The binder covers a patch of the ribonuclease VapC from Actinomycetes where strands, loops and parts of helices present acidic side chains, exposed backbone and a few hydrophobic residues. All structures and effects described here are predictions from a structural model, plausible but untested by experiment.

Target sequence: MIYLDASALVTFVVRRRNAEALDAFLSAHEDVTCTSTIGFVETVRTCDQIGGFPNLMATLLRDHNEIKVTDVIRDAAARVPGLVRSLDAIHVASAEQLGSELTALVTYDSRMAESARKAGLPVAMPGAE

Starting minibinder, 91 residues: MTVLERLRRHARRFERWLRWFAGRDPEVRRWAEENGILERILSMSAEELEAAISSLESFLAGSENPEVRDYLPEVRKWKAQLQEIKAEGRQ

Modelled complex:
């Protein structure tokens, strides 16, 4: 399964610089994509500031699987290594909960990528690595 | 991509998601083992796959564990996506 954080989802939705590299990565893997409950919220809020994305929440929920923020994920997020924001820690902990089914955490945030690598997770930054 | 190729891709994606879900939750794992689901998904017809997803939906709906029931929307998405592929095959 491929875990997309908010920076990856925003790149995909608004067609940022790395969007074509991200498309190629996702096509090459043909894998289930997912994000946290908070990933949907962050993506919609960020894209709403740009504007022009009607019904984005419904589209994201259709196209990506949701990883619920459970007590296990909350507690794991509190222990995520590195100087990351609380929401970034939830993303890393949520990706960690995929266990052996995690193909990659995709993020364009360098602090989240460093934190996830220290936690032993496979990280991808298509077009930025 | 042909309808058959889309169906096979959908089955592979569902099997991967279900393997994760069953690995995280012992109740779902027991259901999958009792029904031999993971071994059969990739060889199922579209009708068999839809019946399997509907059986999972009914199983989750009957669970007393809210953390299991919270995945009902995800299972419903898997079924709806399969129904879309089947509808395109009938055009």

From binder helix 1, Arg12, Arg16 and Arg19 pair with the target's Glu30, Asp31 and Glu101, while Trp20 lies against its Met1, Ile67 and Leu98. From helix 5, Tyr71, Glu74, Lys77 and Gln81 hydrogen-bond to target backbone between Leu61 and Lys68. Each mutant is built from and compared with the baseline, the best design so far.

Arginine 16 to valine, arginine 24 to aspartate and tyrosine 71 to valine together rank far worse. Arg16 forms salt bridges with target Asp31 and Glu101, and Tyr71 holds target Lys68. Valine can supply neither side chain's polar bonds, a plausible cause, but the mutant cannot be placed reliably.

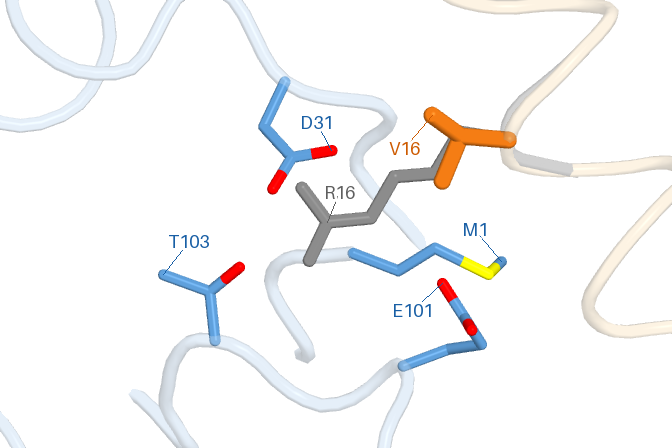
Arginine 16 to valine overlaid on the baseline pose, with the old side chain gray, the new one orange, and target Met1, Asp31, Glu101 and Thr103 blue. Each close-up shows one of several predicted models, with close polar atoms joined by dashes; a bond that most other predictions lack is treated as absent in the text.

With glutamine 81 to arginine, predicted binding is stronger. Arginine keeps the hydrogen bond to the backbone of target Arg62 and adds one to Asn65, probably through its longer reach and extra donors. Binder Arg9 also settles against target Glu30. This becomes the baseline.

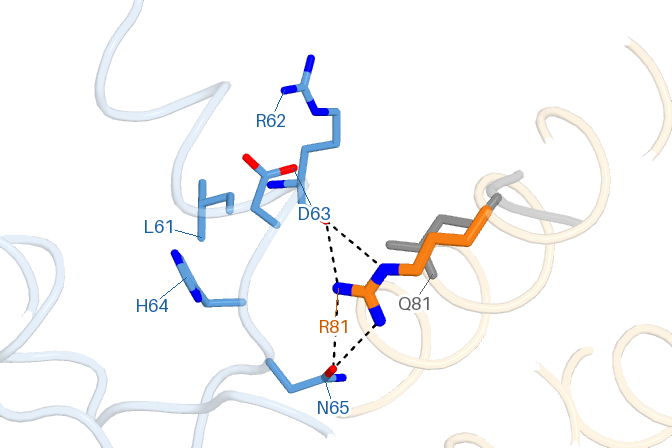
Glutamine 81 to arginine, beside target Leu61 through Asn65.

Combining arginine 13 to lysine, arginine 24 to glutamate and aspartate 70 to asparagine makes predicted affinity fall. Position 13 loses its hold on target Glu30, although Glu24 gains a hydrogen bond to target Gln97 and Asn70 rests against target Lys68. These contacts do not single out a cause.

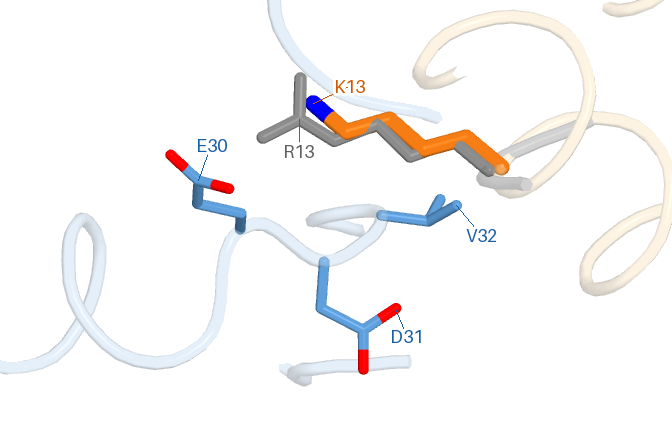
Arginine 13 to lysine, near target Glu30, Asp31 and Val32.

Arginine 13 to lysine alone is predicted to bind better, and is carried forward. Lysine stays against target Asp31 and Val32 but gives up the backbone hydrogen bond to Glu30, so the contacts leave the gain unexplained. The preceding loss likely involves the mutations at 24 or 70.

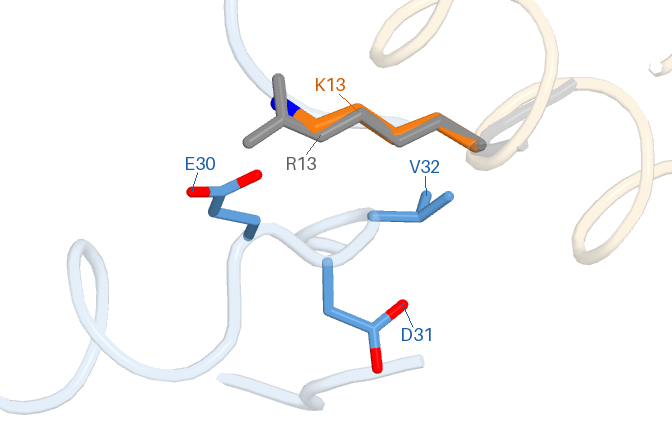
Arginine 13 to lysine, with target Glu30, Asp31 and Val32.

The mutant with arginine 16 to lysine, arginine 24 to glutamine and aspartate 25 to phenylalanine ranks better. Lys16 keeps the salt bridge to target Asp31 and touches Met1, though both it and Arg19 lose their bridges to target Glu101. Gln24 bonds to the backbone of target Gln97, and binder Glu67 now reaches target Thr70 and Asp71. Phe25, in a loop, makes no lasting target contact. The new bonds may outweigh the lost bridges, and all three mutations enter the baseline.

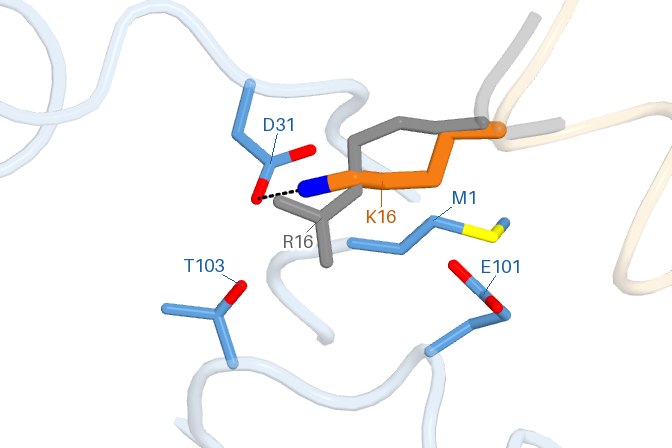
Arginine 16 to lysine, among target Met1, Asp31, Glu101 and Thr103.

For lysine 16 to isoleucine, phenylalanine 25 to isoleucine and glutamate 74 to proline, predicted binding is far weaker. No dependable complex emerges. Isoleucine cannot pair with target Asp31, while proline may distort helix 5 as well as removing Glu74's hydrogen bonds to target Asn65 and Glu66.

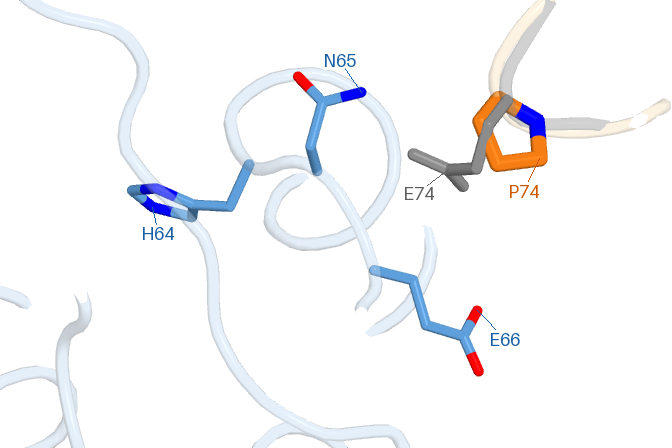
Glutamate 74 to proline overlaid on the baseline pose, by target His64, Asn65 and Glu66.

Phenylalanine 25 to threonine is predicted to bind worse. Neither residue steadily touches the target, yet Gln24 loses its backbone bond to target Gln97 and Glu67 lets go of target Thr70 and Asp71. Arg19 regains its bridge to target Glu101, apparently without compensating. Phenylalanine may help indirectly, by positioning other binder residues.

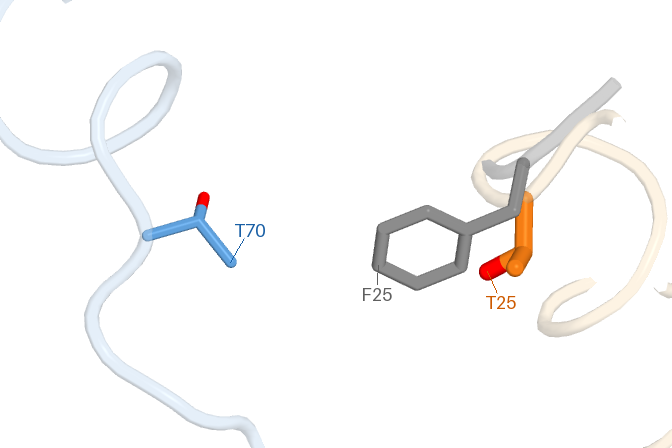
Phenylalanine 25 to threonine, with target Thr70.

On changing tryptophan 20 to histidine, predicted affinity falls sharply. The smaller ring still meets target Met1, Leu98 and Glu101, but no longer reaches Ile67, and positions 20 and 24 both lose their bonds to the target's Gln97 backbone. This site seems to need the indole's combination of broad hydrophobic surface and a well-placed donor.

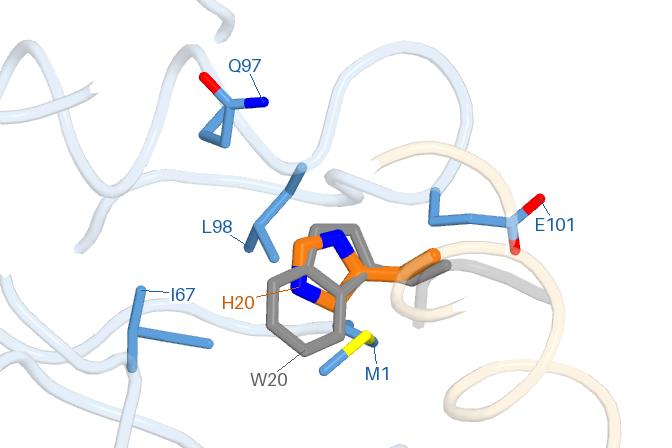
Tryptophan 20 to histidine, among target Met1, Ile67, Gln97, Leu98 and Glu101.

Aspartate 70 to leucine leaves predicted binding about the same. The hydrogen bond to target Lys68 comes from the binder's backbone, so it survives the swap. Leucine adds packing against that lysine without evident benefit, and the baseline keeps aspartate.

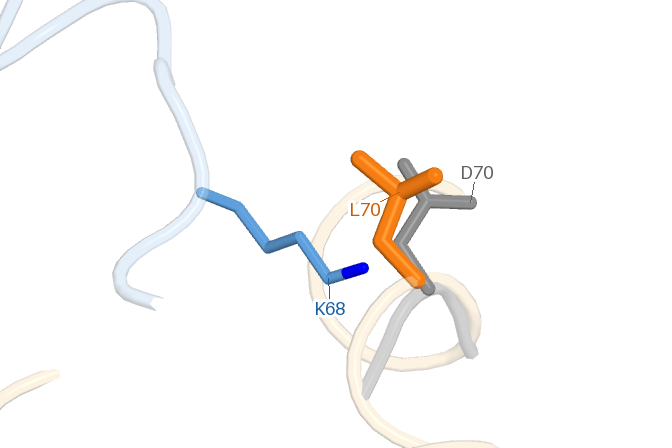
Aspartate 70 to leucine, beside target Lys68.

Lysine 77 to arginine ranks worse. Lysine donates hydrogen bonds to the backbone of target Leu61 and His64. Arginine trades these for a salt bridge with target Glu66, and binder Trp78 comes away from target Val32. The compact amine probably fits this backbone site better than a flat guanidinium of equal charge.

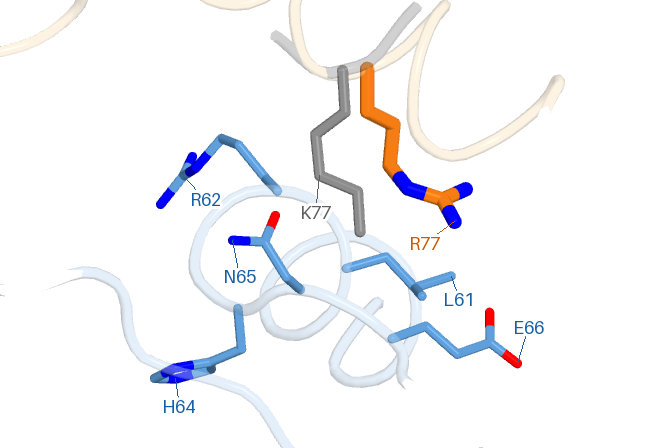
Lysine 77 to arginine, near target Leu61, His64 and Glu66.

Together, lysine 16 to tryptophan, tyrosine 71 to glutamate and lysine 77 to histidine are predicted to bind far worse. The original side chains engage target Asp31, Lys68, Leu61 and His64, so both helices likely lose anchors. With the mutant's placement uncertain, the damage cannot be apportioned.

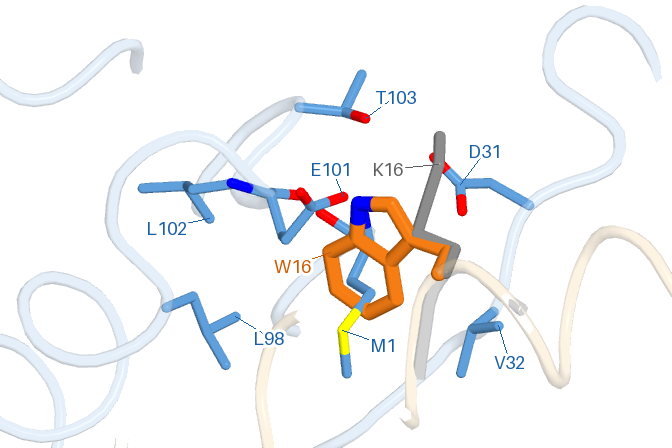
Lysine 16 to tryptophan overlaid on the baseline pose, near target Met1, Asp31, Val32 and Glu101.

With lysine 77 to alanine, predicted binding is much weaker. A methyl group cannot bond to the backbone of target Leu61 or His64, and only grazes Leu61. Distant bonds from Trp20, Gln24 and Glu67 to target backbone also disappear, suggesting that Lys77 helps seat the whole binder.

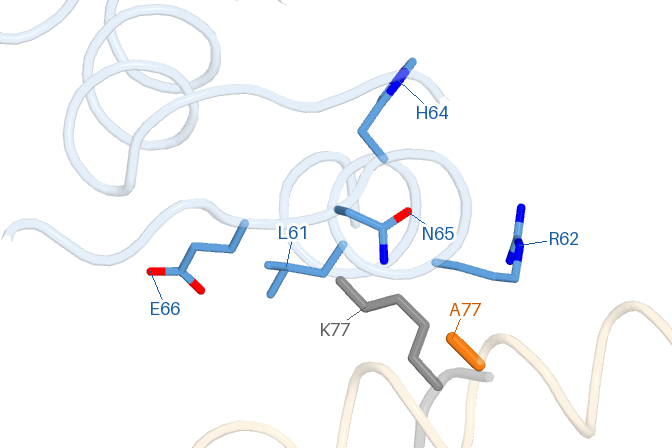
Lysine 77 to alanine, near target Leu61, Arg62 and His64.

Mutating lysine 13 to asparagine, lysine 16 to tyrosine and tryptophan 78 to leucine gives a design that ranks far worse. In the baseline these residues cover target Asp31 and Val32 from both helices. Losing positive charge and aromatic packing there may be responsible, though the model offers no trustworthy arrangement to check.

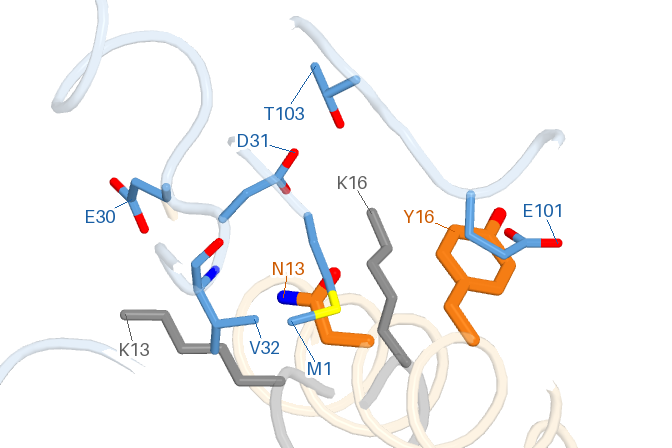
Lysine 16 to tyrosine and lysine 13 to asparagine, with target Glu30, Asp31, Val32 and Glu101.

With aspartate 70 to tyrosine, glutamate 74 to methionine and arginine 81 to threonine, predicted affinity falls steeply. Glu74 and Arg81 both hydrogen-bond to target Asn65 and nearby backbone. Methionine lacks the polar end and threonine the reach, which may explain the loss, but the bound geometry is unresolved.

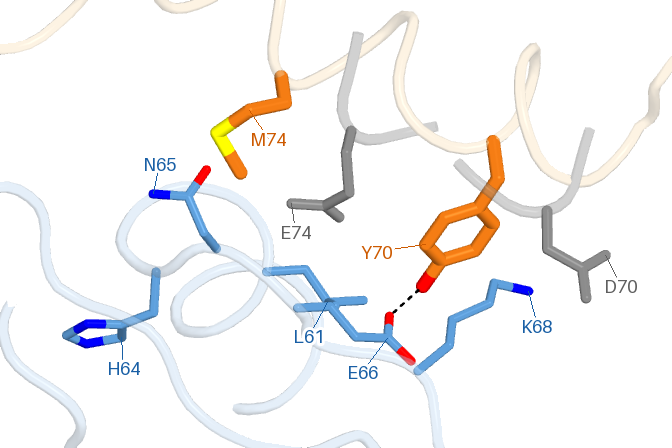
Glutamate 74 to methionine and aspartate 70 to tyrosine, by target Asn65, Glu66 and Lys68.

Lysine 16 to arginine ranks about the same, and lysine stays. Either residue forms the salt bridge with target Asp31. The earlier gain from mutating 16, 24 and 25 together therefore probably owes more to the latter two positions.

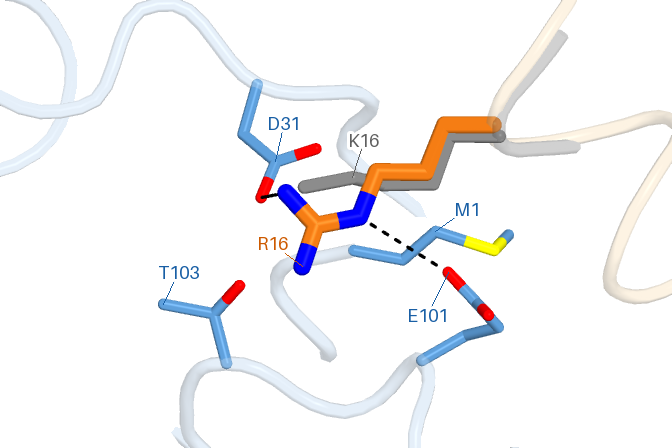
Lysine 16 to arginine, among target Met1, Asp31, Glu101 and Thr103.

Tyrosine 71 to aspartate is predicted to bind worse. Tyrosine lies along target Lys68 and bonds to its backbone, whereas aspartate hardly reaches it. Binder Gln24 and Glu67 also lose their bonds to target backbone. An opposite charge seems a poor substitute for the ring's length and packing.

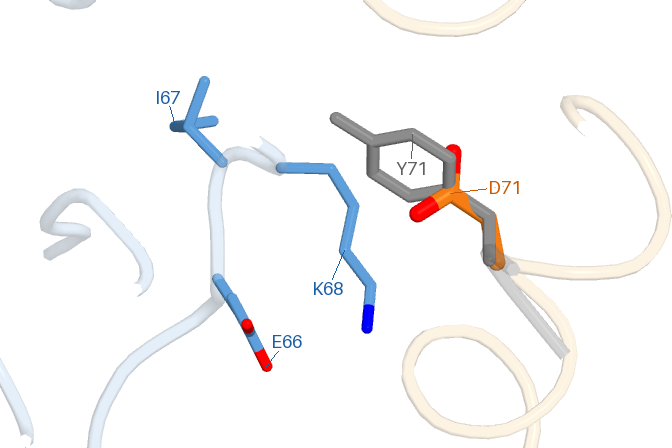
Tyrosine 71 to aspartate, beside target Glu66, Ile67 and Lys68.

The best design carries arginine 13 to lysine, arginine 16 to lysine, arginine 24 to glutamine, aspartate 25 to phenylalanine and glutamine 81 to arginine. It ranks far better than the start, and its interface is predicted with confidence.

Final sequence: MTVLERLRRHARKFEKWLRWFAGQFPEVRRWAEENGILERILSMSAEELEAAISSLESFLAGSENPEVRDYLPEVRKWKARLQEIKAEGRQ

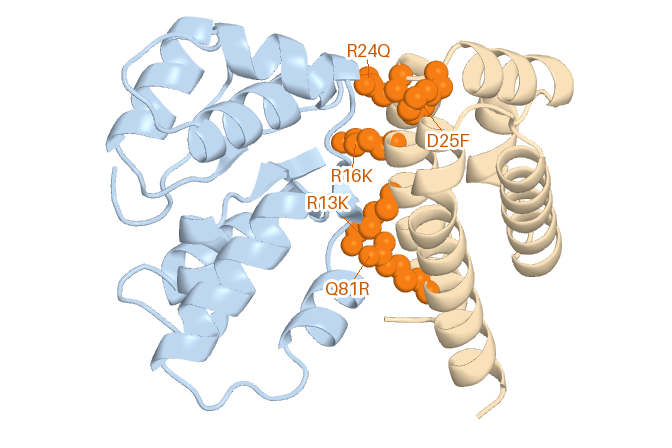
The whole final complex, with the target pale blue, the binder pale orange and side chains that differ from the start as orange spheres.

The predictions favor a binder that hydrogen-bonds to this target's exposed backbone while covering its hydrophobic residues. The clearest anchors are tryptophan at 20, against target Met1, Ile67 and Leu98, and lysine at 77, on the backbone of target Leu61 and His64. Single mutations also support tyrosine at 71, arginine at 81, lysine at 13 and phenylalanine at 25. Position 16 takes lysine or arginine opposite target Asp31, and 70 tolerates aspartate or leucine. Binder Gln24, Glu74 and Trp78 look worth keeping, though they are tested only in combinations.

The predictions disfavor shrinking the anchors, and probably proline within helix 5. They also argue against trading backbone hydrogen bonds for charge pairing, even on this acidic surface.